Interviewer: The target is a DNA-binding protein from Actinomycetota, possibly just one domain of it: MSLKPIDPEIMELAEGEVRLLGGRCGSCGEITFPRRDSCPTCGADGVQPVRLADRGVLWSWTIQRFPPPSPPYLPDGDDFTPFGLGYVELPGEVIVETRLTESDPARLHIGMPMRLTGVEVPAETDSAAITFAFAPEHEEGS

The starting nanobody, numbered sequentially along its chain, is: EVQLVESGGGVVQPGGSLRLSCVASRIILSSSDVAWYRQTPGNQRDWLATIFVGDFKLYADSVKGRFTVSRDNAKNTVYLQMNSLRPEDTALYYCRDNTNGYWGQGTLVTVSS

Predicted complex (target, then binder):
């Protein structure tokens, strides 16, 4: 209807909310992200889609402070904005590689609670595309 | 406890404008994805707009270009500016903290001559 997910096989947008889609093996219960056609642990074919948790803990992070070194990256007219990259552990499920909405290293620490949100990415059409990110979970309690 | 309170509804003529407010207590809306929905009797709630934590905004096609969602962090408030209102916009309007799952009680908008 409005925006579409960057990859509908790994995420969905329902009622204006972002959700992650993984895979659960019907034989051994292994959870993967992205979902695979067969289980990487036991080899079974019965991997079913599963909606993953929308909260987890920061497992690791880095900050991309510079444009990638690949040509033709030129700074004429466009400033690079640093962004956070990291891994978020979803409890009892899987570790997800993700963009982080927080880019200040003083505000990030291993084990901090994180929650799923959506961010805009450029689209080739009039539509914007949405991808997922994790944000620090605030804070009504801090 | 946690409350979301919508306000700004009322009766307006077609083509008119209203600004709805969603004020929160005991939670911080700037840390949440916040959305607006509307409902007419006998129908499911329709999603209208979401403002994500990073201030990225999504709109349903039915309201894109006419409605604008925004937030004022100093007032812990999310707004829905509704322009070019039509009779089919008549509904009960709700805000929801989609991150934490809290609903407001709704504010009524009636678009009528």
């Amino acid at each position: 209807m409005s925006l579409k997910p960057i990859d509908p096989e790994i995420m969905e947008l329902a009622e204006g909310e972002v959700r992650l889609l993984g895979g659960r093996c019907g034989s051994c219960g292994e959870i993967t992200f992205p979902r695979r056609d067969s289980c990487p642990t036991c080899g079974a074919d019965g991997v079913q889609p599963v909606r993953l948790a929308d909260r987890g803990v920061l497992w690791s992070w880095t900050i991309q402070r510079f444009p990638p070194p690949s040509p033709p990256y030129l700074p004429d007219g466009d400033d690079f904005t640093p962004f956070g990259l990291g891994y978020v552990e979803l409890p009892g499920e899987v570790i997800v590689e993700t963009r982080l909405t927080e880019s200040d290293p003083a505000r990030l620490h291993i084990g901090m609670p994180m929650r799923l949100t959506g961010v805009e990415v450029p689209a080739e059409t009039d539509s914007a595309a949405i991808t997922f990110a994790f944000a620090p979970e605030h804070e009504e309690g801090s | 406890e946690v409350q979301l309170v919508e306000s700004g509804g009322g009766v307006v003529q077609p083509g008119g404008s209203l600004r709805l407010s969603c004020v929160a207590s005991r939670i911080i809306l700037s840390s949440s994805d916040v959305a607006w929905y509307r409902q007419t009797p006998g129908n499911q709630r329709d999603w209208l707009a979401t403002i994500f934590v990073g201030d990225f905004k999504l709109y349903a096609d039915s309201v894109k270009g006419r409605f604008t969602v925004s937030r004022d962090n100093a007032k812990n408030t999310v707004y829905l500016q509704m322009n070019s209102l039509r009779p089919e916009d008549t509904a009960l309007y709700y805000c929801r903290d989609n991150t934490n799952g809290y609903w407001g009680q709704g504010t009524l908008v009636t678009v009528s001559s």

Designer: All structures and changes in binding here are computed, and none is confirmed by measurement.

Interviewer: What does p.Ser31Tyr do in the binder's CDR1?

Designer: Ser31 hydrogen-bonds through its backbone to the target's Arg115 and rests against His138. The edit is predicted to improve binding and becomes the baseline. Tyrosine keeps both contacts, and the binder's Val53 now meets the target's Thr117. The larger ring may cover His138 better.

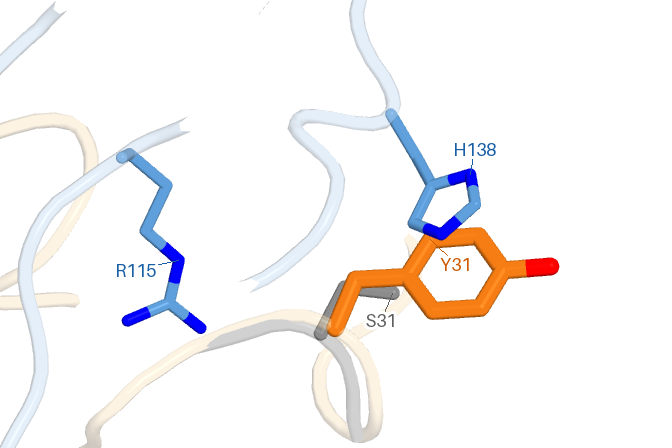
The p.Ser31Tyr edit beside target Arg115 and His138, with the old side chain gray, the new one orange and target residues blue. In every panel, a dashed line is a polar contact in that particular model; the text follows the consensus of the predictions, so the two can differ.

Interviewer: What about p.Phe52Asn/p.Arg96His/p.Asn98Arg?

Designer: Phe52, in CDR2, lies against the target's Val18, Gly118 and Ile130. In CDR3, Arg96 forms a salt bridge with the target's Glu17, which Asn98 also touches. The calculation strongly disfavors this variant and cannot place it reliably. Losing hydrophobic contact or the charge pair could be responsible.

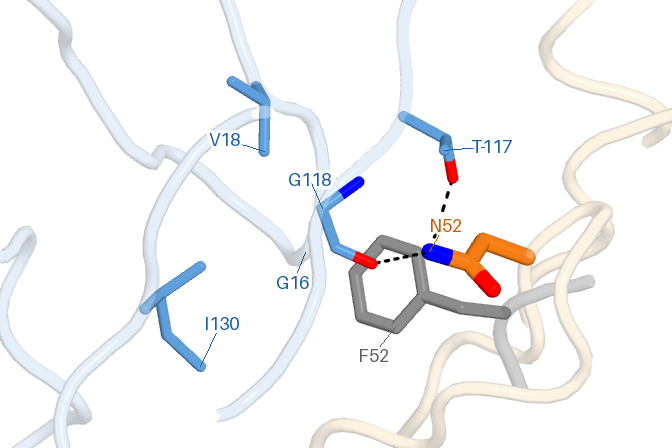
The p.Phe52Asn edit with target Gly16, Val18, Thr117, Gly118 and Ile130.

Interviewer: And p.Gly54Leu?

Designer: Gly54, in CDR2, makes no consistent target contact. With leucine the modelled interaction gets stronger, so the edit is kept. It reaches the target's Thr101, probably burying extra surface, although the binder's Phe56 loses touch with target Val119.

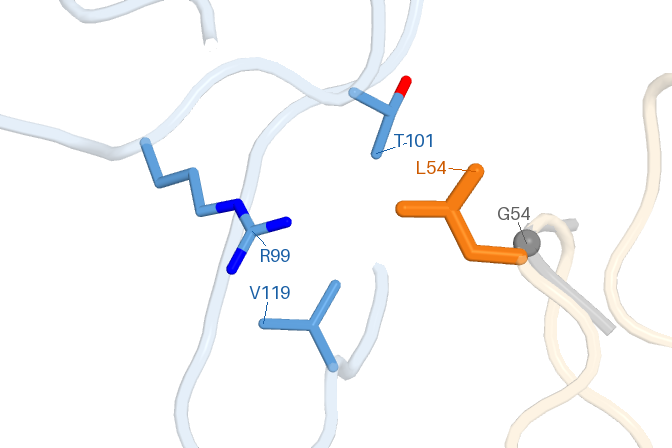
The p.Gly54Leu edit with target Arg99, Thr101 and Val119.

Interviewer: How does p.Ser32Ile/p.Phe52Asn fare?

Designer: Ser32, in CDR1, only grazes the target's Arg115, while Phe52 covers its hydrophobic patch. The pair is predicted to be highly deleterious, with no dependable binding arrangement. Both variants carrying Asn52 behave this way, which casts suspicion on it without isolating it.

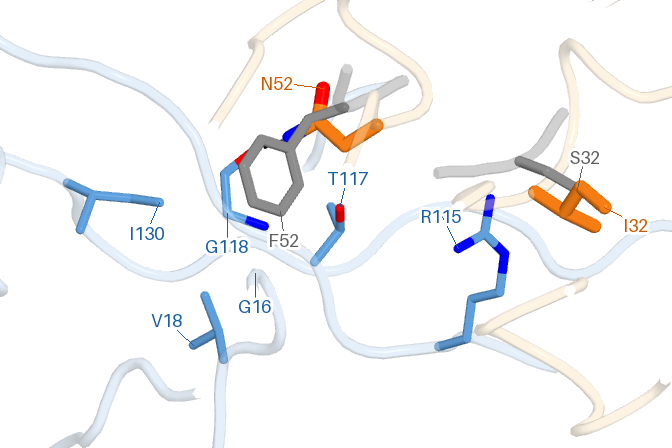
The p.Ser32Ile/p.Phe52Asn edits with target Gly16, Val18, Arg115, Thr117, Gly118 and Ile130.

Interviewer: What happens with p.Leu54Phe?

Designer: Leu54 sits against the target's Thr101. Phenylalanine is predicted to impair binding severely, so leucine stays. The ring still touches Thr101, but the binder's Val53 loses target Thr117. Perhaps a rigid ring fits poorly and displaces its neighbor.

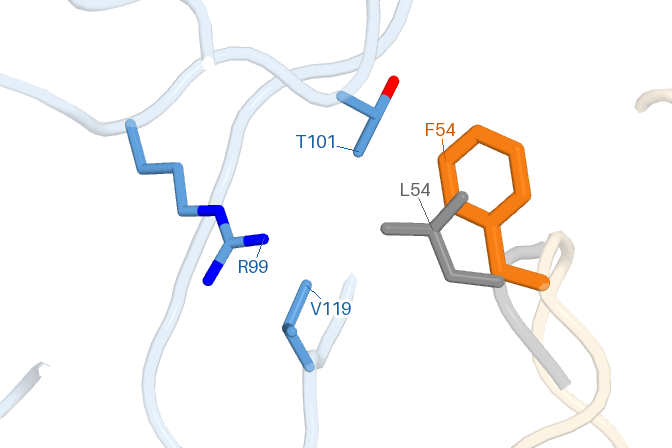
The p.Leu54Phe edit with target Arg99, Thr101 and Val119.

Interviewer: Take p.Tyr31Phe/p.Asp33Ser/p.Phe56Thr.

Designer: Tyr31 contacts the target's Arg115 and His138. Asp33, also in CDR1, has a salt bridge to Arg115 and a hydrogen bond to Thr117. Phe56, in CDR2, touches the target's Leu3, Glu120, Ala128 and Ile130.

The modelled interaction gets much weaker, and the binder sits differently. Phe31 retains only His138, Ser33 merely brushes Thr117, and Thr56 meets Val119 and Glu120, bonding to the latter's backbone. The binder's Asn98 loses Glu17, and its Thr99 loses a hydrogen bond to Arg115. The disrupted bonding around Arg115 is a plausible cause, though no single edit can be blamed.

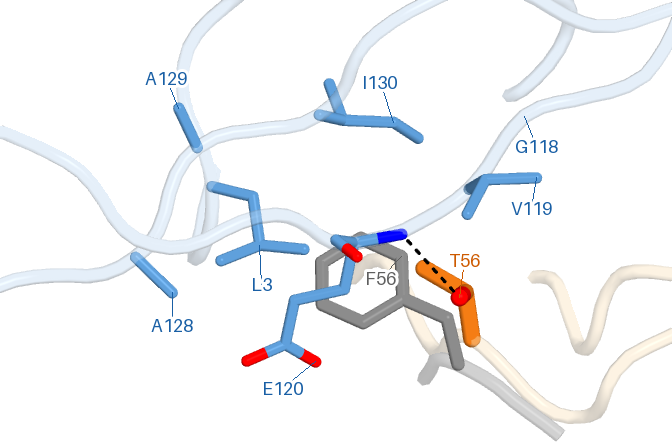
The p.Phe56Thr edit with target Leu3, Gly118, Val119, Glu120, Ala128, Ala129 and Ile130.

Interviewer: What of p.Thr99Asn, in CDR3?

Designer: Thr99 bonds through its backbone to the target's Arg55, and both touches and hydrogen-bonds to Arg115. Asparagine is disfavored by the calculation and is dropped. It makes the same contacts, so they don't explain the result.

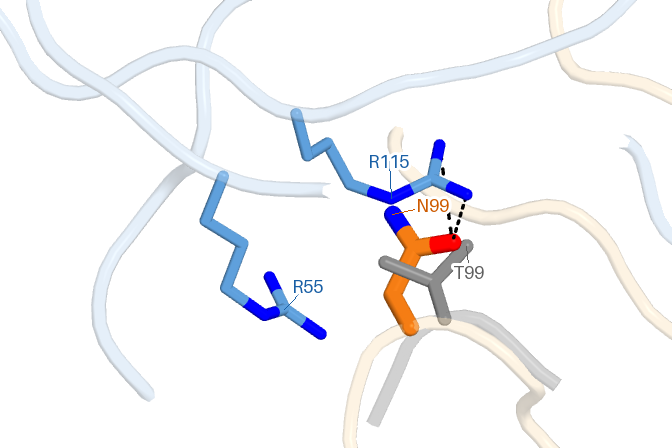
The p.Thr99Asn edit with target Arg55 and Arg115.

Interviewer: And p.Ser32Arg/p.Phe56Ala/p.Asn100Asp?

Designer: Ser32 skims the target's Arg115, Phe56 lies among Leu3, Glu120, Ala128 and Ile130, and Asn100, in CDR3, has no stable partner. Together the edits are predicted to be beneficial, and all enter the baseline.

Arg32 forms a salt bridge with the target's Glu139, Ala56 touches Val119 and Glu120, and Asp100 sits near the like-charged Glu137. The binder's Val53 and Lys64 gain target Thr101 and Ser2 respectively, while Asn98 loses Glu17. The new charge pair may outweigh the repulsion, but the edits' shares are unknown.

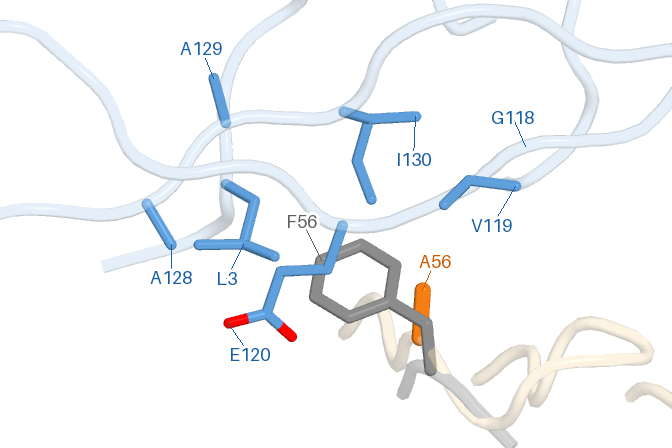
The p.Phe56Ala edit with target Leu3, Gly118, Val119, Glu120, Ala128, Ala129 and Ile130.

Interviewer: How about p.Val53Phe?

Designer: Val53, in CDR2, touches the target's Thr101 and Thr117. The edit is predicted to impair binding, so valine remains. Phenylalanine keeps Thr101 but trades Thr117 for Ala135, suggesting that a compact side chain fits better between the threonines.

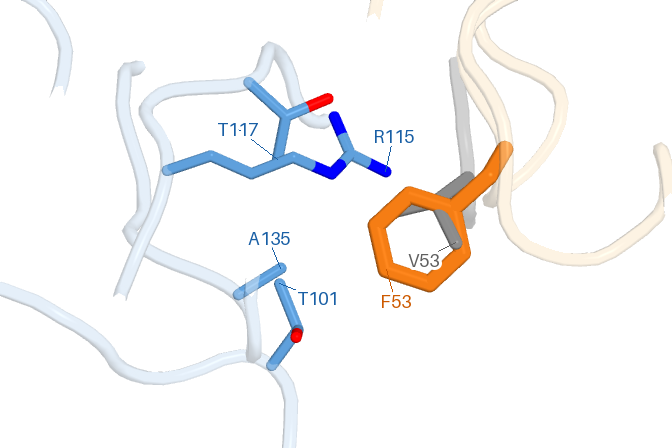
The p.Val53Phe edit with target Thr101, Arg115, Thr117 and Ala135.

Interviewer: What does p.Phe52Arg do?

Designer: Phe52 currently rests on the target's Val18 and Gly118. Arginine is predicted to be very deleterious, leaving the binder without a reliable placement. This edit stands alone, so position 52 itself matters. A flexible, charged side chain probably suits this nonpolar surface poorly.

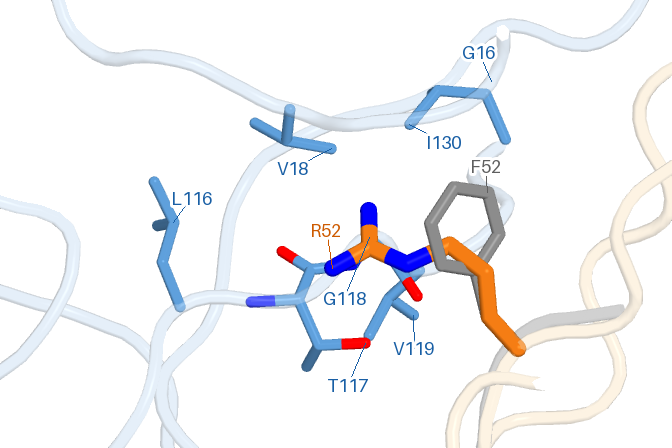
The p.Phe52Arg variant laid onto the baseline's pose, with target Gly16, Val18, Leu116, Thr117, Gly118, Val119 and Ile130.

Interviewer: Consider p.Phe52Leu/p.Leu58Gly/p.Thr99Tyr.

Designer: Phe52 covers the target's Val18 and Gly118, Leu58 in CDR2 contacts Leu3, Leu13 and Gly16, and Thr99 engages Arg55 and Arg115. The calculation heavily disfavors the combination.

Leu52 keeps only Gly118, Gly58 scarcely reaches Leu3, and Tyr99 bonds through its backbone to both arginines. The binder's Tyr37, Trp47 and Thr50 gain hydrogen bonds to target Glu15, but Tyr31 and Asp33 lose their backbone bond and salt bridge to Arg115, and Trp47 leaves Gly16. The new bonds seemingly cannot offset those losses and the reduced hydrophobic contact.

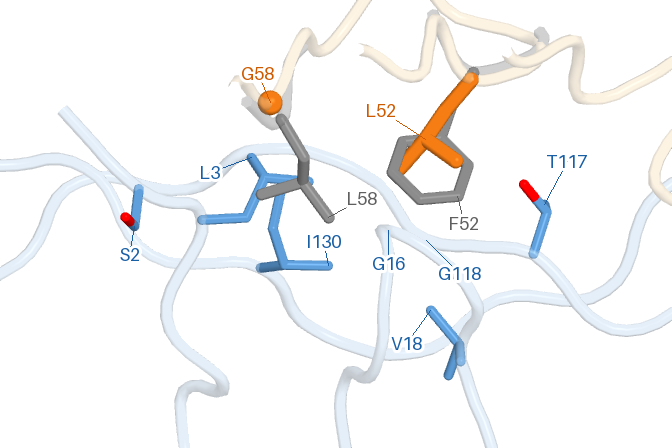
The p.Phe52Leu/p.Leu58Gly edits with target Ser2, Leu3, Gly16, Val18, Thr117, Gly118 and Ile130.

Interviewer: And p.Val34Thr/p.Thr99Asp?

Designer: Val34, in CDR1, has no lasting target contact, while Thr99 bonds to Arg55 and leans on Arg115. This variant is predicted to improve binding and becomes the baseline.

Thr34 stays off the target. Asp99 keeps the old contacts and adds a salt bridge to Arg115. The binder's Val2 and Ile27 reach target Glu140, Arg32 bonds to the backbone of His138, and Lys64 loses a contact with Met1. Charge is a likely explanation, since the similarly shaped but uncharged asparagine is disfavored, though Thr34 may contribute.

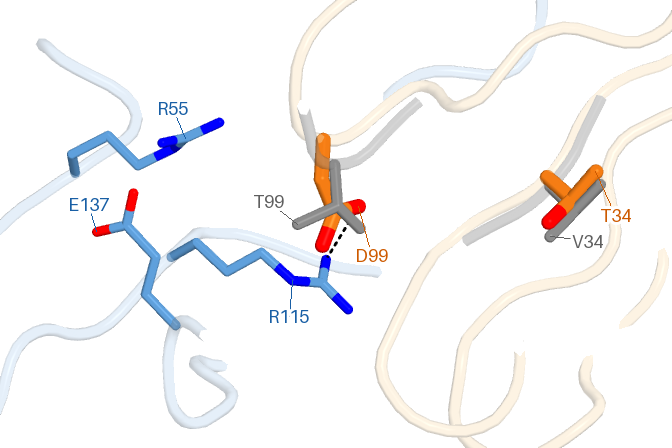
The p.Val34Thr/p.Thr99Asp edits with target Arg55, Arg115 and Glu137.

Interviewer: What about p.Ile28Tyr/p.Tyr59Met?

Designer: Ile28, in CDR1, has no regular partner. Tyr59, in CDR2, touches the target's Ser2 and bonds to it through its backbone. The pair is predicted to be neutral, and the baseline stands. Tyr28 reaches the target's terminal Ser142, while Met59 preserves the Ser2 contacts, probably because backbone bonds depend little on the side chain.

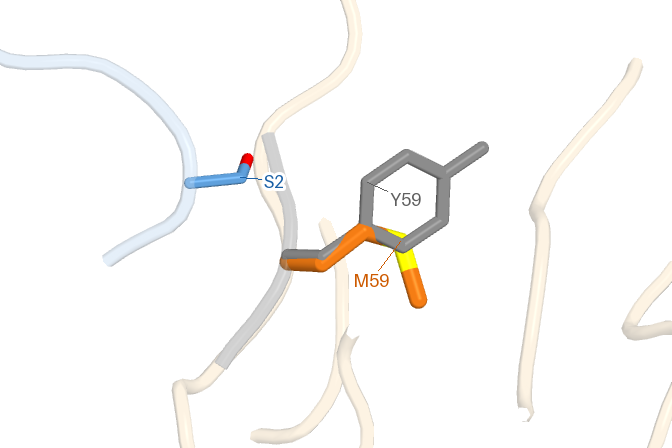
The p.Tyr59Met edit with target Ser2.

Interviewer: How does p.Phe52Tyr compare?

Designer: Phe52 lies over the target's Val18 and Gly118. The modelled interaction hardly changes, so phenylalanine stays. Tyrosine keeps Gly118 and swaps Val18 for Gly16, bonding to its backbone. The binder's Thr50 and Leu58 lose Gly16, while Trp47 gains a bond to the backbone of target Glu15. The ring is preserved, and the exchanges appear to cancel.

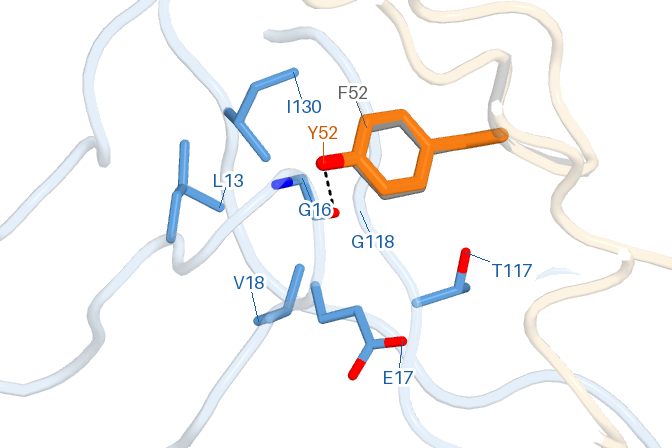
The p.Phe52Tyr edit with target Leu13, Gly16, Glu17, Val18, Thr117, Gly118 and Ile130.

Interviewer: And p.Arg26Lys/p.Asp33Tyr?

Designer: Arg26, in CDR1, shares a backbone hydrogen bond with the target's Gly141, and Asp33 engages Arg115 and Thr117. These edits are predicted to impair binding greatly and are not kept.

Lys26 only brushes the target's Glu140. Tyr33 touches Glu17 and Thr117 and bonds to Val18's backbone, but the salt bridge is gone. The binder's Phe52 and Val53 gain Ile130 and Ala135, while Val2 loses Glu140, and Tyr31 and Arg32 lose their bonds to Arg115 and His138. Removing Asp33's charge is again suspect, though never tested alone.

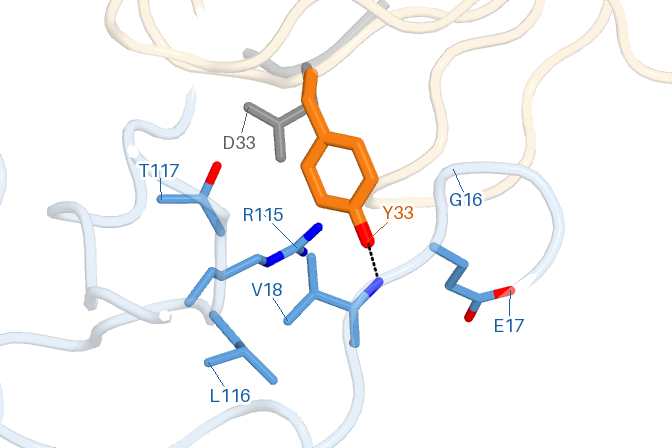
The p.Asp33Tyr edit with target Gly16, Glu17, Val18, Arg115, Leu116 and Thr117.

Interviewer: Which design is best overall?

Designer: The one carrying p.Ser31Tyr/p.Ser32Arg/p.Val34Thr/p.Gly54Leu/p.Phe56Ala/p.Thr99Asp/p.Asn100Asp, which has a confidently modelled interface and is predicted to bind far better than the start: EVQLVESGGGVVQPGGSLRLSCVASRIILSYRDTAWYRQTPGNQRDWLATIFVLDAKLYADSVKGRFTVSRDNAKNTVYLQMNSLRPEDTALYYCRDNDDGYWGQGTLVTVSS

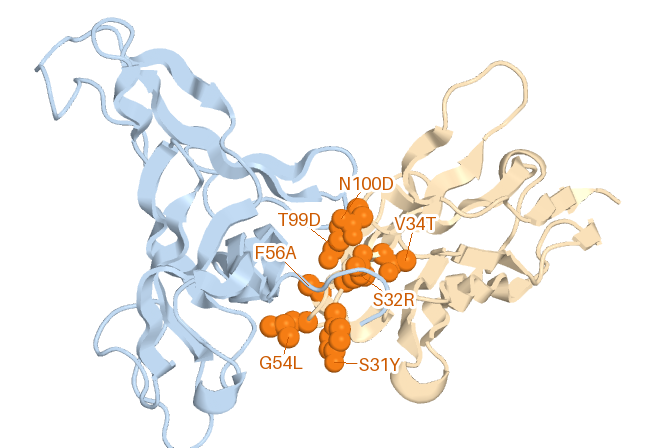
The final complex, with the target pale blue, the binder pale orange and side chains that differ from the start as orange spheres.

Interviewer: What does this target want from a binder?

Designer: The predictions favor an aromatic ring at binder position 52 over the target's Gly118, compact valine at 53, and leucine at 54 against Thr101. They favor acidic residues at 33 and 99 around the target's Arg115, and tyrosine at 31 beside His138. The best design also holds Arg32 near the target's acidic tail, Arg96 against Glu17 and Leu58 against Leu3 and Leu13, though none is tested alone. Position 56 need not be large, and 59 seems to act mainly through its backbone.

The calculations argue against arginine at 52, phenylalanine at 53 or 54, and asparagine at 99. Less directly, they warn against losing the ring at 52 or the charge at 33.